Q: What surface does this 75-residue minibinder cover on its target, a ferrous iron transporter FeoA-like domain-containing protein?

Target: MKKTLAGLKPGQSGVVDGLTAAGAVKRHFLDMGITKGVRITVERIAPFGDPIAVRLRGYSLSLRRDEAAKIELEG

Starting binder: SPARKYDRATFELLKKQLEKAQEEFVENLDDEEAKEEYKRLTDEMMDYAQAQQSKEANEFLLREWDRTKELMAEQ

Computed backbone of the complex, before any changes:
């Protein structure tokens, strides 16, 4: 099974291998700097487990888990 | 482009709404309507932060998560 960002626990990192999102969602990820080869670390999880906060390229942003599931990581 | 971004006014409104929703939820953790409203506004702020690539909105959201978790643990 393909590893995704949604599967990481706080403190864990992965390198983006691909995006399964399409259209405007994919464009949005790319605009936020979520591109192949970027290292992403999960920093925090919201009070009820969703969404999550991640760090990439020196800054933090928040993603829903169903969005994070569309960010595939290198094995 | 000279087009005015609606985002600043939207951010300030969402910020105030989220702060109020947090207060109402943490005052009564058993209030499911307050919990759902807090979650809804958290999602709206996250959508704003992603759409506008707003570091300020994202950092505000993360501080609200931390504060909410802290207050929930004190209950």
């Amino acid at each position: 099974m393909k590893k995704t960002l949604a599967g990481l626990k706080p403190g864990q990192s992965g390198v983006v291998d691909g995006l399964t999102a399409a259209g405007a969602v994919k464009r949005h990820f790319l605009d936020m700097g979520i591109t192949k080869g970027v290292r992403i670390t999960v920093e925090r999880i919201a009070p009820f487990g969703d969404p999550i906060a991640v760090r990439l390229r020196g800054y933090s942003l928040s993603l829903r888990r169903d969005e994070a599931a569309k960010i595939e990581l290198e094995g | 482009s000279p087009a005015r971004k609606y985002d600043r006014a939207t951010f300030e409104l969402l910020k105030k709404q989220l702060e109020k929703a947090q207060e109402e939820f943490v005052e009564n953790l058993d209030d499911e309507e307050a919990k759902e409203e807090y979650k809804r506004l958290t999602d709206e702020m996250m959508d704003y932060a992603q759409a506008q690539q707003s570091k300020e909105a994202n950092e505000f959201l993360l501080r609200e998560w931390d504060r909410t978790k802290e207050l929930m643990a004190e209950q």

A: It covers several strands, a hydrophobic loop carrying P47, F48 and P51, and a helix around M32, with the target's R44 and R64 offering positive charge. All structures and effects here come from comparing computed models, not from measurement. Each design is judged against the parent, the best design so far.

Q: Binder D66, in helix 3, forms a salt bridge with target R44. Does D66→Q compromise binding relative to the parent?

A: Yes, it is predicted to. No reliable pose emerges, perhaps because this parent depends on a charge pair that neutral glutamine cannot supply.

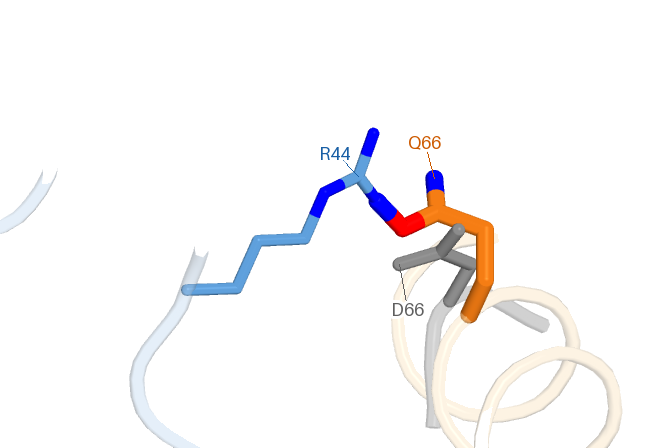
D66→Q beside target R44, with the old side chain gray, the new one orange and target residues blue. Each close-up shows one of several predicted models, with close polar atoms joined by dashes; the text follows the consensus of the predictions, so the two can differ.

Q: Binder W65 lies against target I45, A46, P47, P51, I52 and A53, while binder K69 hydrogen-bonds to I45's backbone. Briefly: W65→F/K69→H and binding?

A: Predicted to impair it. The binder's placement is uncertain, so neither edit can be singled out.

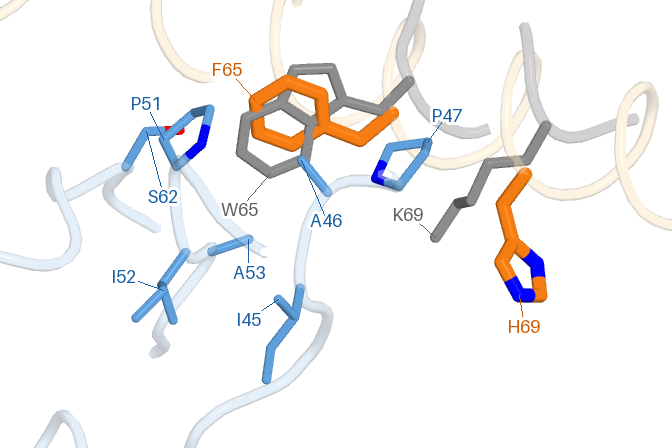
W65→F/K69→H with target I45, P47, P51 and A53.

Q: In helix 2, Q50 touches target M32 and hydrogen-bonds to S62's backbone; binder A51 has no steady contact. Should Q50→H/A51→L keep, gain or lose binding?

A: It is expected to keep it, so the parent stays. H50 preserves both contacts and hydrogen-bonds to target H28, apparently standing in for glutamine. L51 stays off the target.

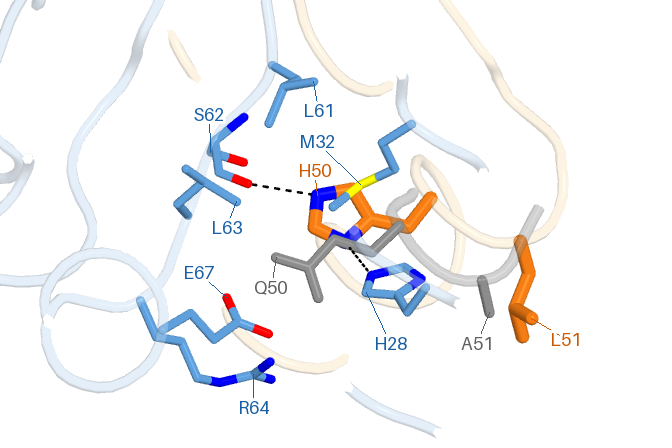
Q50→H/A51→L with target H28, M32 and S62.

Q: Binder M46 meets target P51, S62 and R64, and Q53, in a binder loop, bonds to target D31's backbone. Does M46→F/Q53→I compromise binding?

A: Yes, in the prediction, which finds no dependable pose. A rigid ring may crowd position 46, or losing the polar side chain at 53 may contribute.

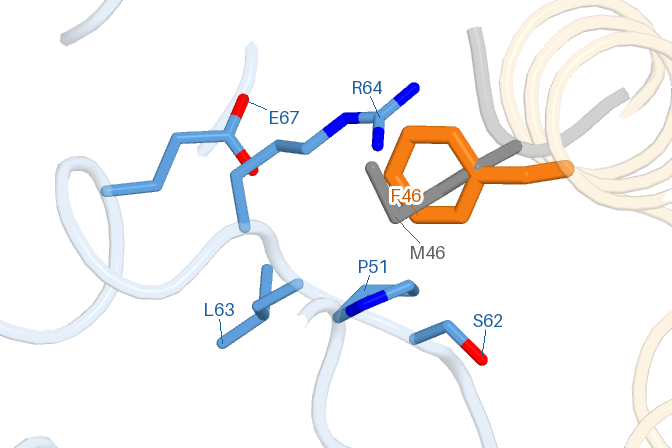
M46→F with target P51, S62 and R64.

Q: Binder Q53 and K69 bond to the backbones of target D31 and I45. Briefly: Q53→N/K69→H and binding?

A: No predicted effect. H69 keeps its bond, while N53 only grazes target M32, suggesting that the D31 bond is dispensable.

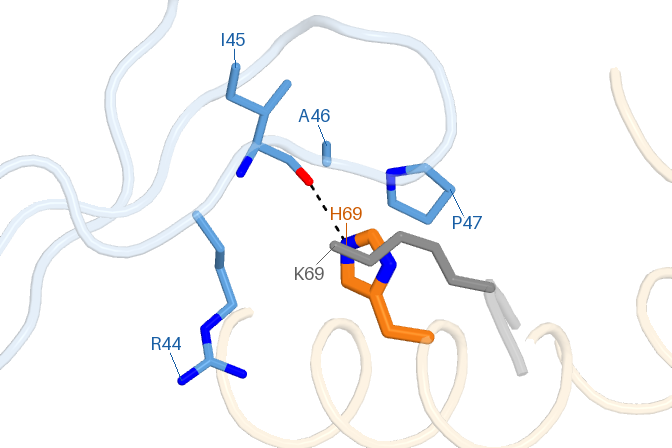
K69→H with target I45 and P47.

Q: Binder M46 still rests on target P51, S62 and R64, and D66 pairs with target R44. Is M46→V/D66→Q expected to keep, gain or lose binding?

A: A large gain is predicted, and this becomes the parent. V46 touches P51 and S62, while Q66 only brushes R44. Binder T42 now reaches P51, and binder D43 forms a salt bridge with R64. Since D66→Q alone fares worse, valine is the likely driver, its compact shape perhaps letting helix 2 settle closer.

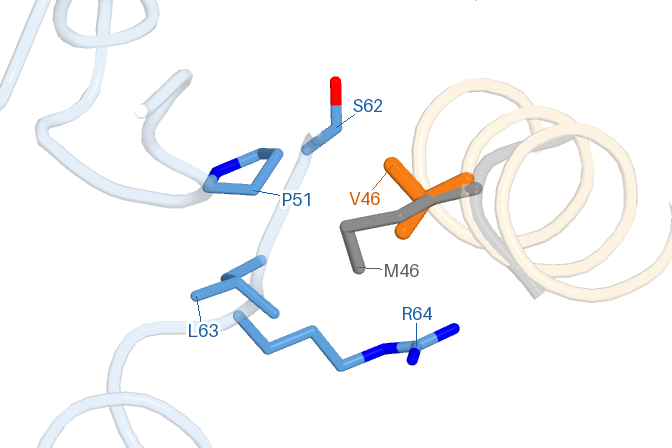
M46→V with target P51, S62 and R64.

Q: Binder W65 now covers target A46, P47, P51, I52 and A53. Does W65→F compromise binding?

A: No, it is a predicted improvement and is carried forward. F65 keeps all but I52, and binder E59 gains a salt bridge with target R55. The smaller ring may seat helix 3 better. Its earlier loss alongside K69→H suggests that the benefit depends on the surrounding residues.

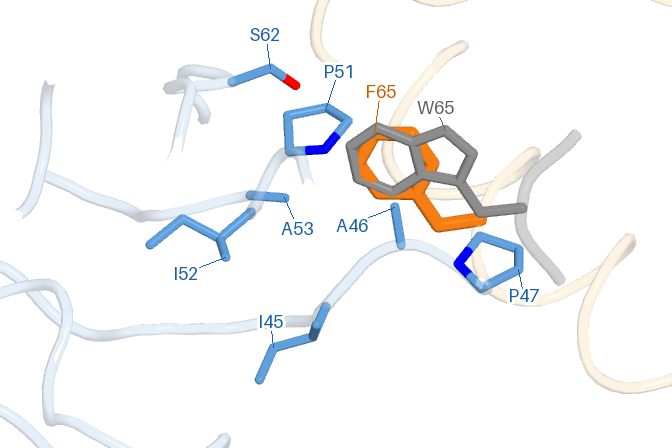
W65→F with target A46, P47, P51, I52 and A53.

Q: In helix 3, K55 skims target Y59, while N58 touches target S60 and L61 and bonds to the S60 and S62 backbones. Briefly: K55→R/N58→H and binding?

A: Predicted to improve it, and both edits join the parent. Binder R55 lies against Y59, and H58 spans S60 to S62, keeping the S62 backbone bond. Both flat groups may cover this strand more fully, though their contributions cannot be separated.

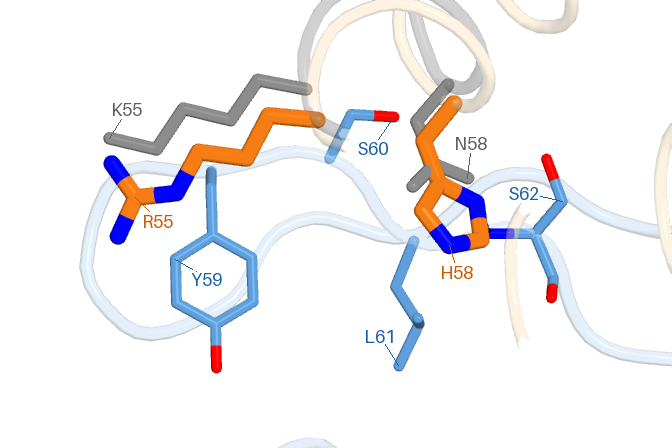
K55→R/N58→H with target Y59, S60, L61 and S62.

Q: Binder E33, in helix 2, has no steady target contact. Should E33→K keep, gain or lose binding?

A: It is expected to keep it. K33 finds no partner either, which probably explains why reversing the charge matters little.

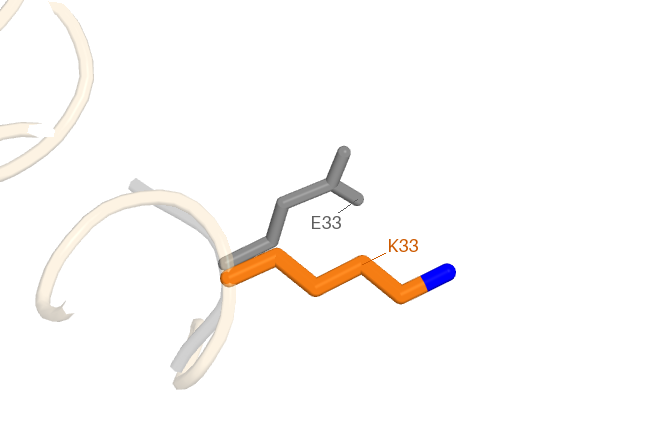
E33→K, with no target residue near enough to draw.

Q: In helix 3, L62 contacts target E43, R44 and A53, and F65 contacts target A46, P51 and A53. Does L62→I/F65→L compromise binding?

A: Yes, the predicted loss is large. I62 retains only A53, while L65 loses A53. Earlier branching at 62 and a smaller side chain at 65 may together leave this patch poorly covered.

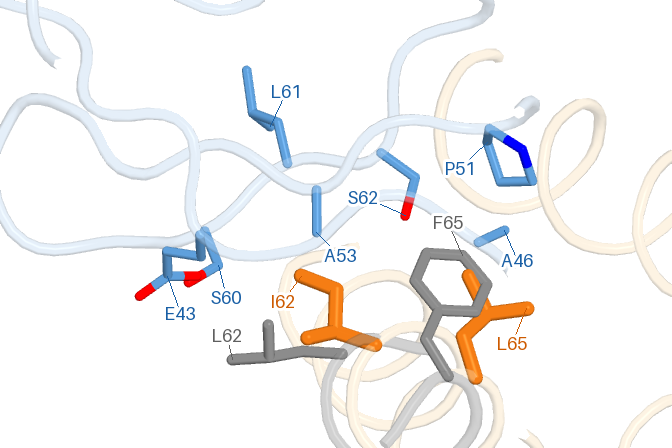
L62→I/F65→L with target E43, A46, P51 and A53.

Q: From those same parent contacts, briefly: L62→I/F65→W and binding?

A: Predicted to impair it. W65 adds target P47 and I52, but I62 lacks leucine's contact with target E43 and its backbone hydrogen bond with R44. Isoleucine is common to both losses, yet tryptophan also undoes an earlier gain, so either could contribute.

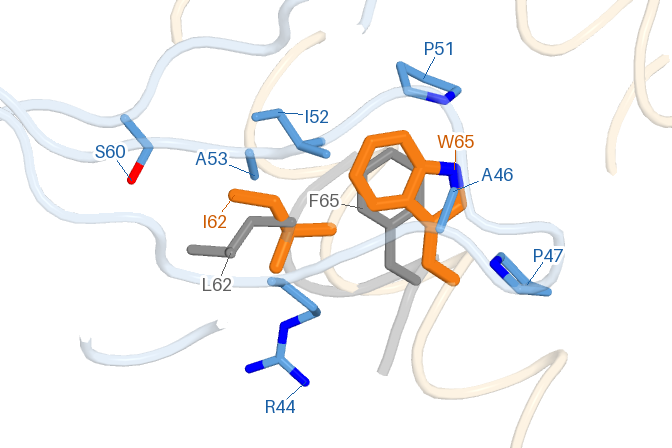
L62→I/F65→W with target R44, P47, I52 and A53.

Q: Binder K35, in helix 2, touches target F48, and L62 sits on target E43, R44 and A53. What is expected of K35→S/L62→A: binding kept, gained or lost?

A: Kept, by prediction. S35 still touches F48, while A62 hardly reaches the target. Leucine's bulk therefore seems optional, and any trouble with isoleucine more likely reflects shape than lost contact.

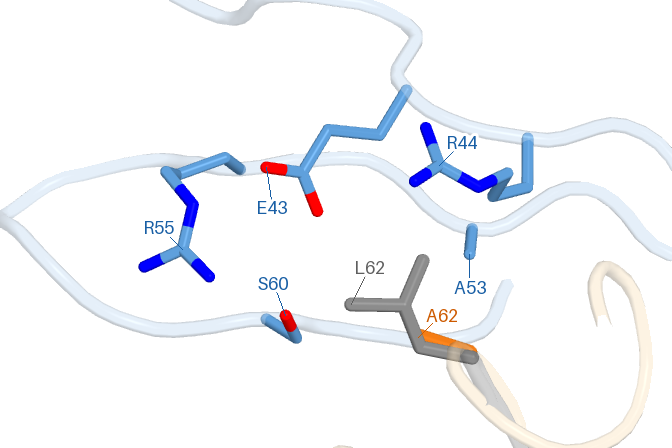
L62→A with target E43, R44 and A53.

Q: Binder F25, in helix 1, meets target F48, and F65 covers target A46, P51 and A53. Does F25→M/F65→M compromise binding?

A: No, it is predicted to match the parent. Both methionines preserve those contacts, and M65 adds target R44. A flexible hydrophobic chain with enough reach can apparently replace either ring.

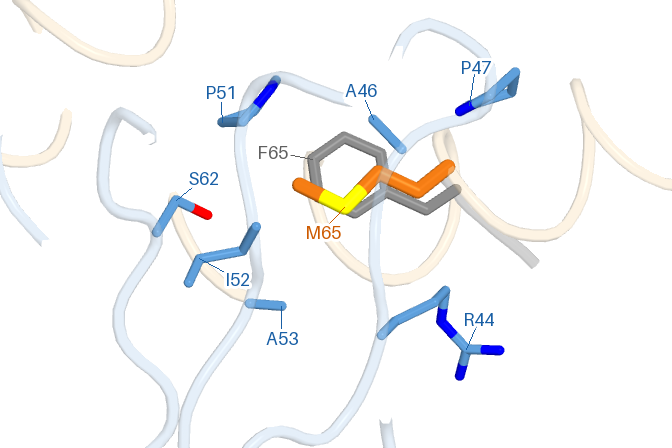
F65→M with target R44, A46, P51 and A53.

Q: In helix 3, E59 pairs with target R55, and R63 grazes target R44. Briefly: E59→F/R63→K and binding?

A: No predicted effect. F59 has no steady partner and K63 still just grazes R44, so the salt bridge seems to contribute little.

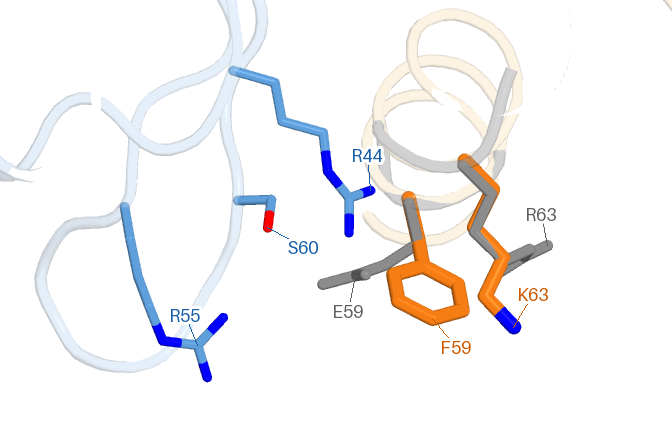
E59→F/R63→K with target R44, R55 and S60.

Q: With binder E59 on target R55, and binder L62 on target E43, R44 and A53, should E59→M/L62→F keep, gain or lose binding?

A: It is expected to keep it. M59 only brushes target S60, and F62 reproduces leucine's contacts, suggesting room for a ring but no reward.

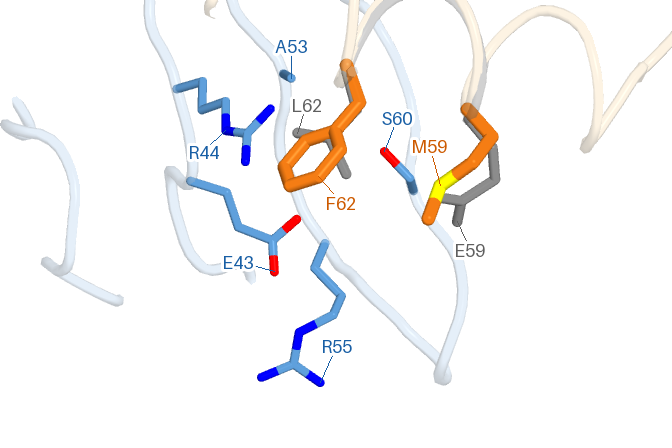
E59→M/L62→F with target E43, R44, A53 and R55.

Q: Binder Q50 now hydrogen-bonds to target H28, E67 and the S62 backbone, and touches M32. Does Q50→R compromise binding?

A: Yes, severely in the prediction, leaving no trustworthy pose. Arginine may be too long for a polar site that accepts glutamine or histidine, and its charge may sit badly near target R64.

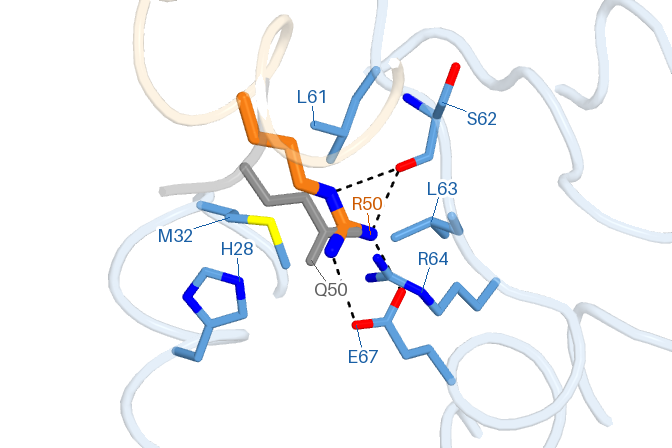
Q50→R with target H28, M32, S62, R64 and E67.

Q: Which design comes out best overall?

A: The one carrying M46→V/K55→R/N58→H/W65→F/D66→Q, with a confidently modelled interface and far better predicted binding than the start.

Its sequence: SPARKYDRATFELLKKQLEKAQEEFVENLDDEEAKEEYKRLTDEMVDYAQAQQSREAHEFLLREFQRTKELMAEQ

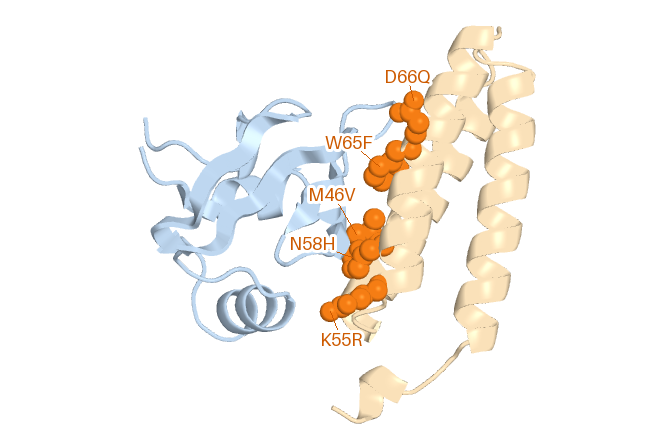
The final complex, with the target pale blue, the binder pale orange and side chains that differ from the start as orange spheres.

Q: What does this target want from a binder?

A: On binder helix 2, the predictions favor a compact hydrophobic residue at 46 against target P51, and glutamine or histidine at 50 to bond with target H28 and the S62 backbone. Binder D43 and D47 engage target R64, and binder F25, K35, Y38 and K39 surround target F48, though no design shows these contacts to be essential.

On helix 3, they favor arginine at 55 with histidine at 58 along the target strand from Y59 to S62, and phenylalanine or methionine at 65 over target A46, P51 and A53. Binder positions 33, 35, 59 and 63 tolerate the edits tried, and 62 accepts alanine, leucine or phenylalanine.

The predictions argue most strongly against Q50→R and L62→I/F65→L, and also against L62→I/F65→W and M46→F/Q53→I. Context matters too: D66→Q and W65→F each appear in a losing design as well as in the best one.